Minibinder variants against a KOW domain-containing protein from Synergistota

Target sequence, which may be one domain of the protein: MGVTSPIQDERYRAGEIVIVRRGKYAGKPFAVVGRDDGRILIANGAEYKAAKPKRKNVIHLQQTHYYLEDVAGRVAGGKPLDNGWLMQKISHVLENSGTSCRQEDETA

Starting minibinder, 83 residues: SSDMRETFRLVERGMALNIQVQDHTMAGRRREARRYARELARTARRLFRVIARMSPEEKRQLRGNKSFLYAMLPIEGYYKANQ

The two are predicted to dock like this:
Amino acid sequence: MGVTSPIQDERYRAGEIVIVRRGKYAGKPFAVVGRDDGRILIANGAEYKAAKPKRKNVIHLQQTHYYLEDVAGRVAGGKPLDNGWLMQKISHVLENSGTSCRQEDETA
Amino acid sequence: SSDMRETFRLVERGMALNIQVQDHTMAGRRREARRYARELARTARRLFRVIARMSPEEKRQLRGNKSFLYAMLPIEGYYKANQ
Repeated sequence: MGVTSPIQDERYRAGEIVIVRRGKYAGKPFAVVGRDDGRILIANGAEYKAAKPKRKNVIHLQQTHYYLEDVAGRVAGGKPLDNGWLMQKISHVLENSGTSCRQEDETA
Repeated sequence: SSDMRETFRLVERGMALNIQVQDHTMAGRRREARRYARELARTARRLFRVIARMSPEEKRQLRGNKSFLYAMLPIEGYYKANQ
């Protein structure tokens, strides 16, 4: 009983952005929207809609170290997640990532 | 261009290294996970140096490539953590 714990609750929490490792949507980003019976629930508002999130084992996911506080807050508050809103939040992560080619203004 | 090709090569390597970090972490092999994480951090630094010297046009092409942007999300964390 005290030998090992399952995955810590602080990891793969609602609001984290993950990449699906394998399968039909491999390489695509999703938001964690909850947990169900030891599995991680993910959605992006498109392939996996917020009302029908997909259950994934953590070995099928990659962490990105990005976290959407707005998603986490809605999940914690028991508020519904809109598909379009979720898509926009995920797209915003891509637009503001540190690897974007617009880290600094180069036009002037 | 050679920088564009090197960028995608480094991204592919970074993705593979990140999977190794995760797999070893999940297996409780912390020492191995840390070794791969350090190698991933080195790969990320090289990747960002290549990107930093690219032309604005090449950087714009990368920004328009969703597969590249998706792959960079996990890799970016290792660059920022080792700045």

The site spans strands, loops and a helix of the target. From binder helix 1, N18 and Q22 hydrogen bond to target Y12, L61 and Q62, I19 and D23 meet target R21, and M26 rests on target V58 and I59. From binder helix 4, Y70, L73 and P74 cover a largely nonpolar patch that includes target I19, P29, T64, Y66 and L94, with binder E76 and K80 adding hydrogen bonds nearby. All structures and outcomes here are computed by a model, and none is measured in an experiment.

The first mutant is T7V, at a binder helix 1 position with no lasting target contact. It ranks far higher than the start and becomes the best design so far. Valine also stays off the target, but binder Q22 gains a hydrogen bond to the target Q63 backbone, the binder L69 backbone bonds to target S97, and binder L73 reaches target P29. Binder E76 loses its bond to target Y66. Trading a hydroxyl for a methyl may improve the binder's own packing and so help the interface indirectly.

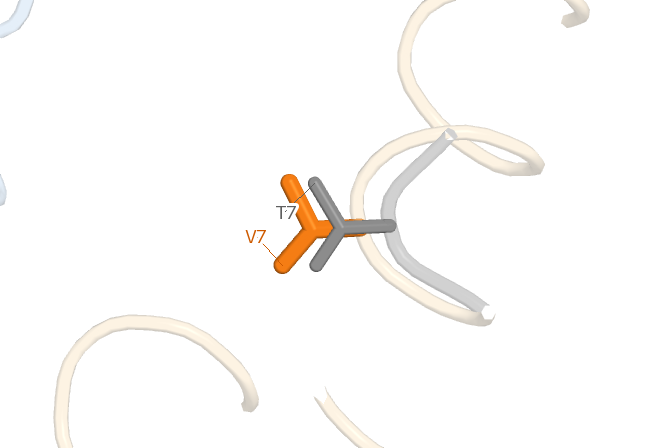
T7V, with the old side chain gray and the new one orange; target residues, blue in close-ups, are too distant to appear here. In every panel, a dashed line is a polar contact in that particular model; the text follows the consensus of the predictions, so the two can differ.

M26Y puts an aromatic ring in place of the helix 1 methionine lying against target V58. The mutant is a far poorer predicted binder. Tyrosine touches target P6 as well as V58, but the binder shifts, losing its hydrogen bonds to target Q63 and S97. The rigid ring probably cannot settle where flexible methionine fits.

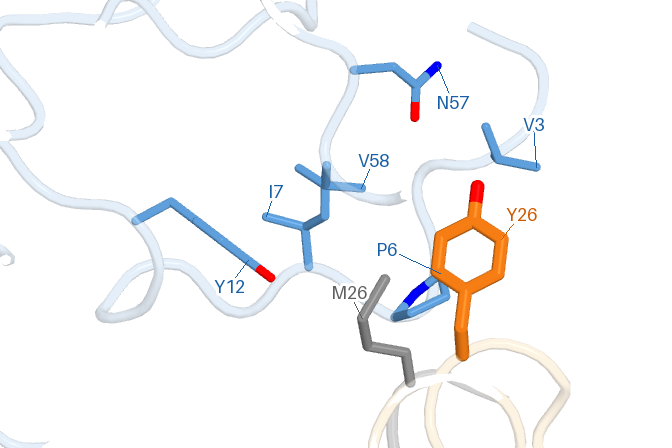
M26Y among target P6, I7, Y12, N57 and V58.

In helix 4, L73I alters a leucine nestled among target P29, T64, Y66, L94 and S97. By the model, this mutant is much less likely to bind. Isoleucine keeps target T64 and Y66 and picks up V93, but gives up P29, L94 and S97. The two side chains are alike in size and hydrophobicity, so shape is the likely cause: isoleucine branches closer to the backbone.

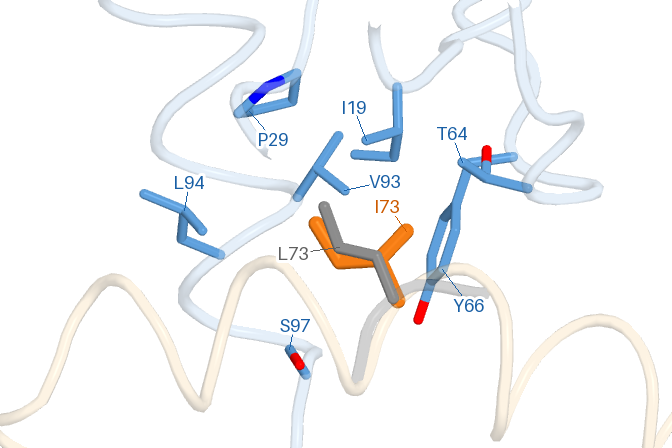
L73I with target P29, T64, Y66, V93, L94 and S97.

G77I adds a side chain where a helix 4 glycine only grazes target T64, H65 and Y66. The result is inferior by the score. Isoleucine sits against target H65, while binder W78's precursor Y78 and binder A81 both lose contact with that histidine. Despite some gains elsewhere, the added bulk seems to stop the helix lying close to the target loop.

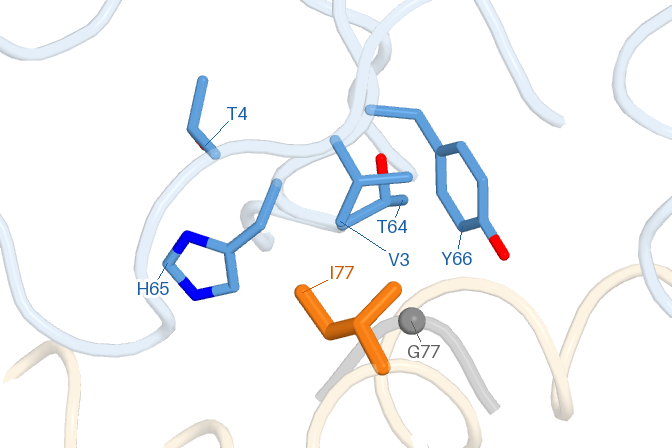
G77I beside target T64, H65 and Y66.

The swap T25Q lengthens a helix 1 residue that brushes target R11. Its rank is essentially unchanged, and threonine stays. Glutamine has the same faint contact with R11, which suggests that neither polar side chain contributes much at this edge.

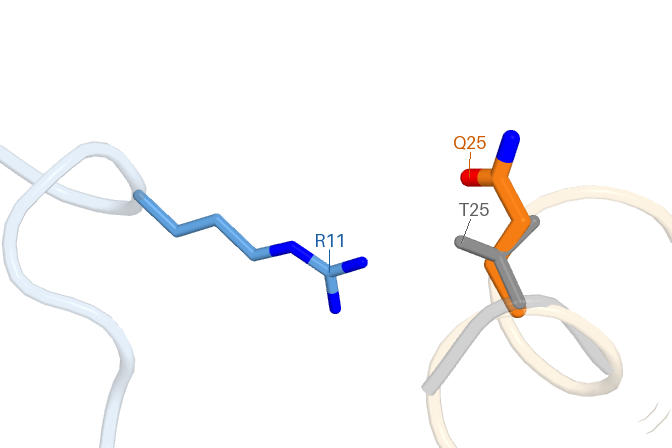
T25Q and target R11.

E76R reverses the charge of a helix 4 glutamate that lies on target G98 and hydrogen bonds to the backbone of target G98 and T99. It ranks far below the best design so far. Arginine bonds to target Y66 and the backbone of S97 and G98, and the binder moves on the target. Glutamate accepts hydrogen bonds whereas arginine donates them, so satisfying the longer, positive side chain may require a less favorable placement.

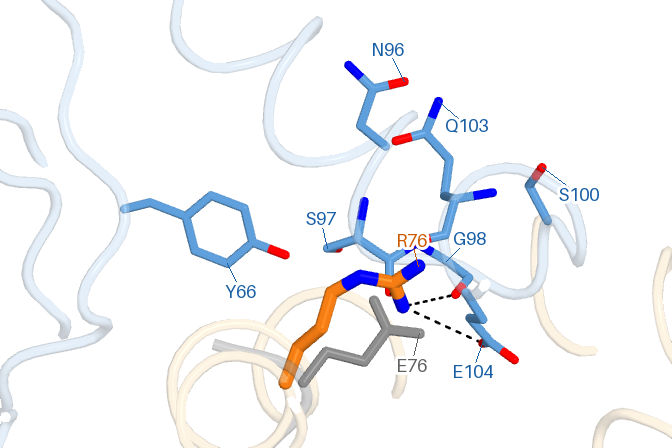
E76R near target Y66, N96, S97, G98 and S100.

Binder N18, in helix 1, hydrogen bonds to target Q62, and N18Y turns it into tyrosine. The mutant is far inferior by the score. The ring lies against target Q62 and Q63 and forms a hydrogen bond to target H65. These new contacts do not account for the drop, though a large ring may crowd this polar stretch.

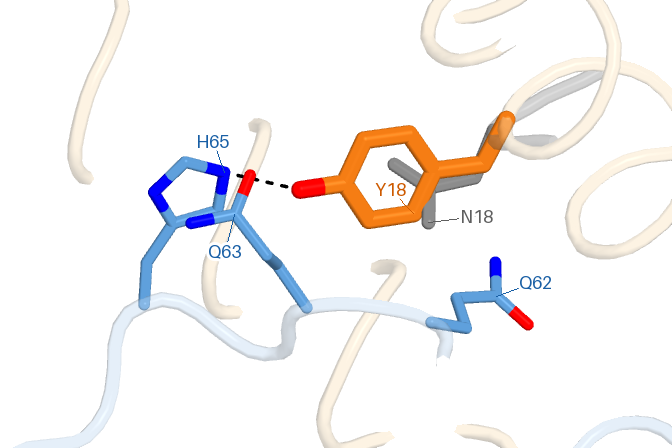
N18Y facing target Q62, Q63 and H65.

Y78W enlarges the helix 4 aromatic residue that leans on target H65. This is a better predicted binder, and the swap is carried forward with T7V. Tryptophan keeps the H65 contact and binder Q22 gains a hydrogen bond to target Q62, although bonds to target S97 and G98 disappear. The broader ring plausibly covers the histidine more fully.

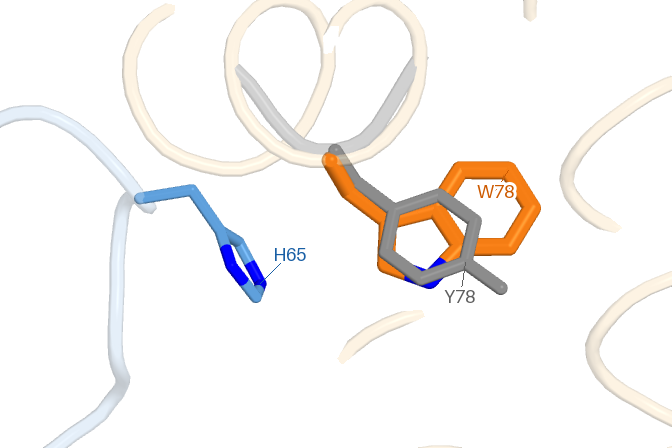
Y78W next to target H65.

With K66P, proline replaces a helix 4 lysine that has no regular partner on the target. The mutant ranks about level with the best design so far and is not kept. Proline finds no partner either. It often disrupts helices, but may be tolerated here because it sits near the start of one.

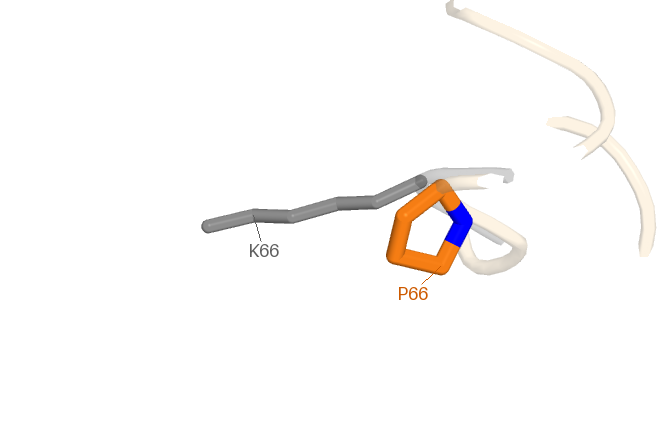
K66P, with no target residue near enough to show.

G77M returns to the glycine that skims target T64, H65 and Y66. The model rates this mutant far less likely to bind. Methionine presses on target Y66, while over in helix 1, binder N18 and Q22 both lose their hydrogen bonds to target Q62. Since a branched and a flexible side chain both do worse than glycine, there is probably too little room here.

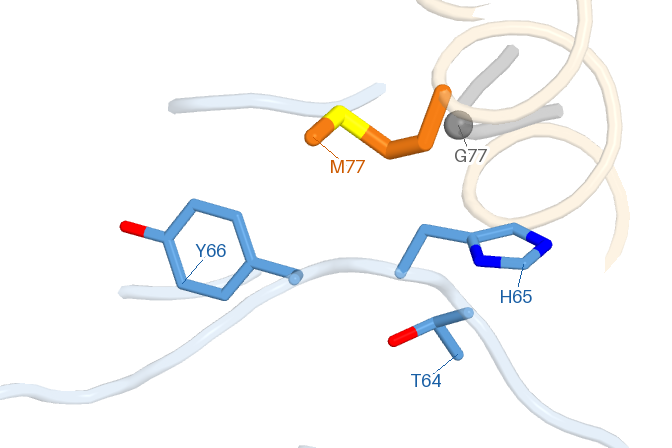
G77M alongside target T64, H65 and Y66.

In helix 3, R63K changes an arginine that touches target C101 and hydrogen bonds to its backbone. Predicted binding is about the same, and arginine is retained. Lysine only brushes target E95, and binder K59 also lets go of target C101. These peripheral contacts appear to count for little.

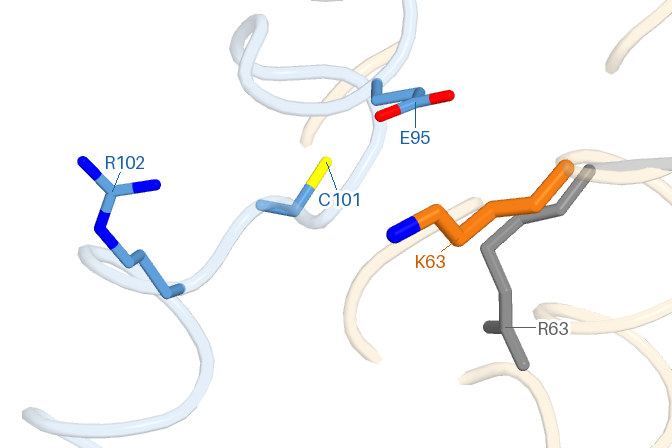
R63K with target E95, C101 and R102.

F48P puts proline in helix 2, where phenylalanine makes a glancing contact with target S100. The mutant is neither superior nor inferior by the score and is set aside. Proline has no persistent target contact; binder L62 leaves target C101 and binder L69 engages target S97. A proline within a helix might be expected to cost more, and the contacts do not explain why it passes.

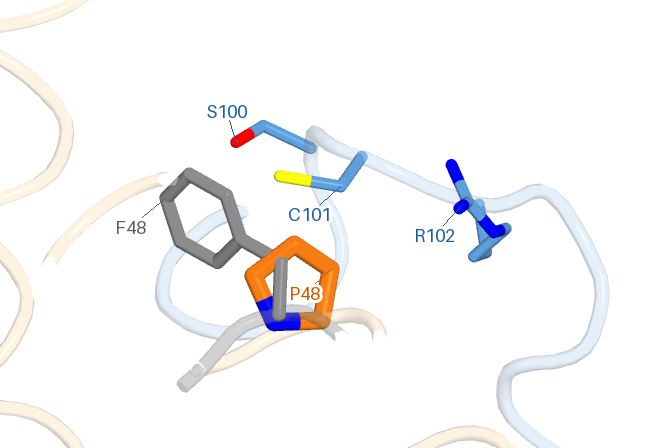
F48P near target S100, C101 and R102.

Also in helix 2, R30Y replaces an arginine that makes no consistent contact with the target. The ranking hardly moves, so the swap is dropped. Tyrosine likewise stays clear, and although binder E76 regains its hydrogen bond to target Y66, that brings no evident benefit.

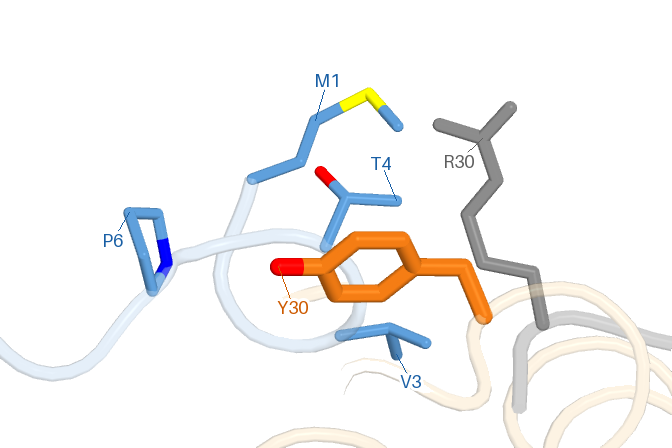
R30Y with target M1, V3, T4 and P6.

N18A trims to a methyl group the asparagine side chain that hydrogen bonds to target Q62. The mutant ranks higher and becomes the best design so far. Alanine bonds to Q62 through its backbone, while binder Q22 now rests on target Q63 and binder P74 on target Q62. Taken with N18Y, this suggests that small size matters more here than a polar side chain, perhaps because it lets neighboring residues draw closer to the target.

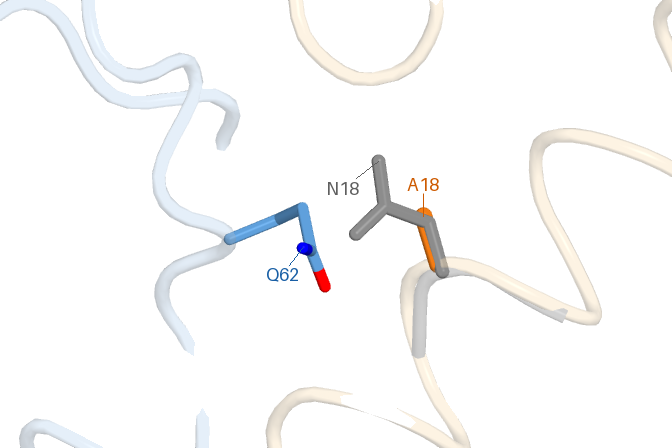
N18A opposite target Q62.

F48K places a charge where phenylalanine now lies against target S100. By the model, it is about as likely to bind as before, and phenylalanine stays. Lysine scarcely reaches S100. Binder W78 gains a hydrogen bond to the target Q63 backbone as binder E76 loses one to target T99. With proline and lysine both tolerated, the ring at position 48 seems dispensable.

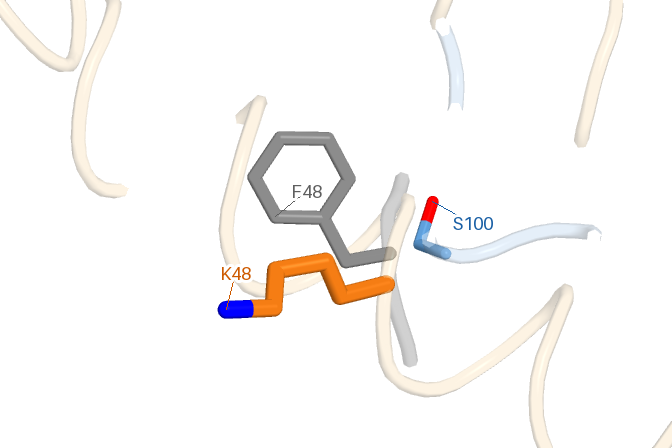
F48K beside target S100.

The helix 4 lysine changed in K80Y hydrogen bonds to target T99. The mutant is a comparable predicted binder and is not carried forward. Tyrosine makes no stable target contact, binder E76 also loses its bond to target T99, and binder R63 comes near the like-charged target R102. The bonds to T99 therefore look nonessential.

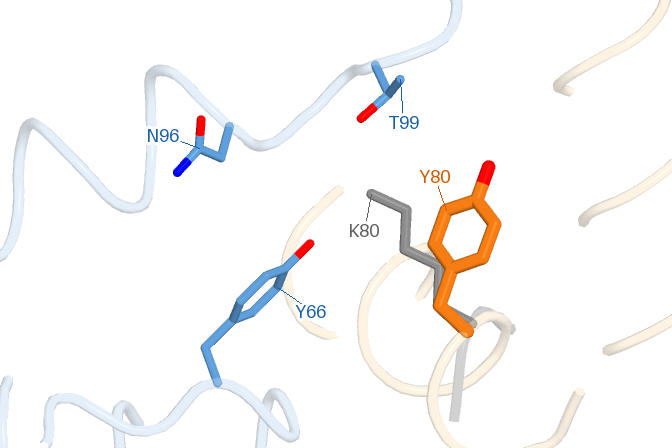
K80Y with target Y66, N96 and T99.

I19M exchanges the binder's helix 1 isoleucine, which rests on target R21, for methionine. It ranks much the same, leaving the best design so far in place. Methionine keeps the R21 contact, though the binder A18 bond to target Q62 and some helix 4 packing on target I19 and P29 are lost. Either nonpolar side chain can presumably cover the arginine's hydrocarbon stem.

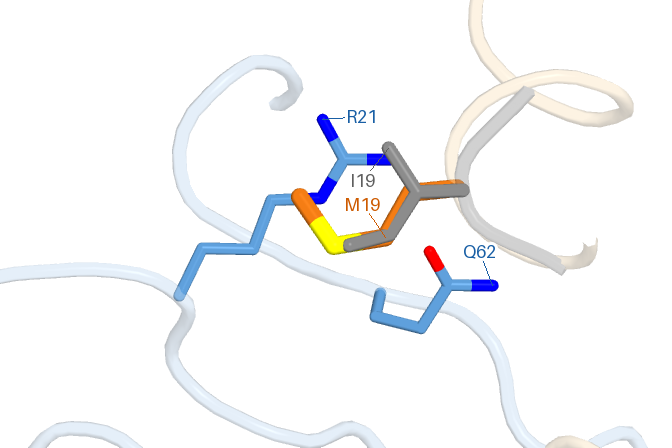
I19M with target R21 and Q62.

The best design overall combines T7V, N18A and Y78W. It ranks far above the start, and the model is confident in its interface.

Its sequence: SSDMREVFRLVERGMALAIQVQDHTMAGRRREARRYARELARTARRLFRVIARMSPEEKRQLRGNKSFLYAMLPIEGWYKANQ

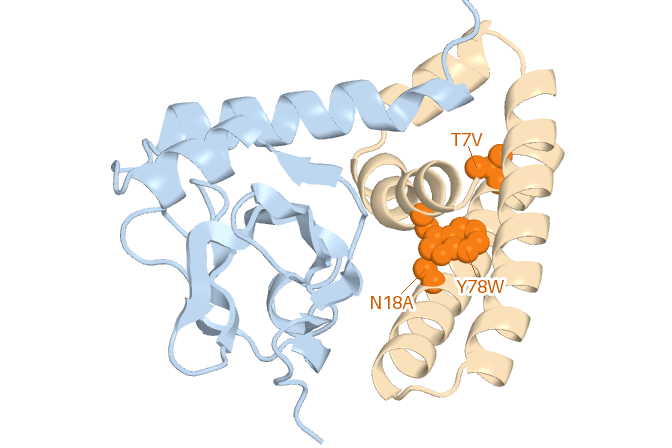
The whole final complex, with the target pale blue, the binder pale orange and the side chains that differ from the start as orange spheres.

The predictions favor a binder that lays two helices closely against this target. On binder helix 1, they favor a small residue at 18, beside target Q62, and a nonpolar one at 19, against target R21. Binder Q22 hydrogen bonds to target Y12 and the L61 to Q63 strand, and binder D23 forms a salt bridge with target R21, though neither position is varied here. Methionine is preferred to tyrosine at binder position 26 and, away from the interface, valine to threonine at 7.

On binder helix 4, the predictions favor leucine at 73 in the nonpolar patch, flanked by the untested Y70 and P74, along with glutamate over arginine at 76, glycine at 77 and tryptophan at 78 against target H65. The swaps tried at binder positions 25, 30, 48, 63, 66 and 80 make little difference. The things to avoid are tyrosine at 18 or 26, isoleucine at 73, arginine at 76 and bulk at 77, even where they create new contacts.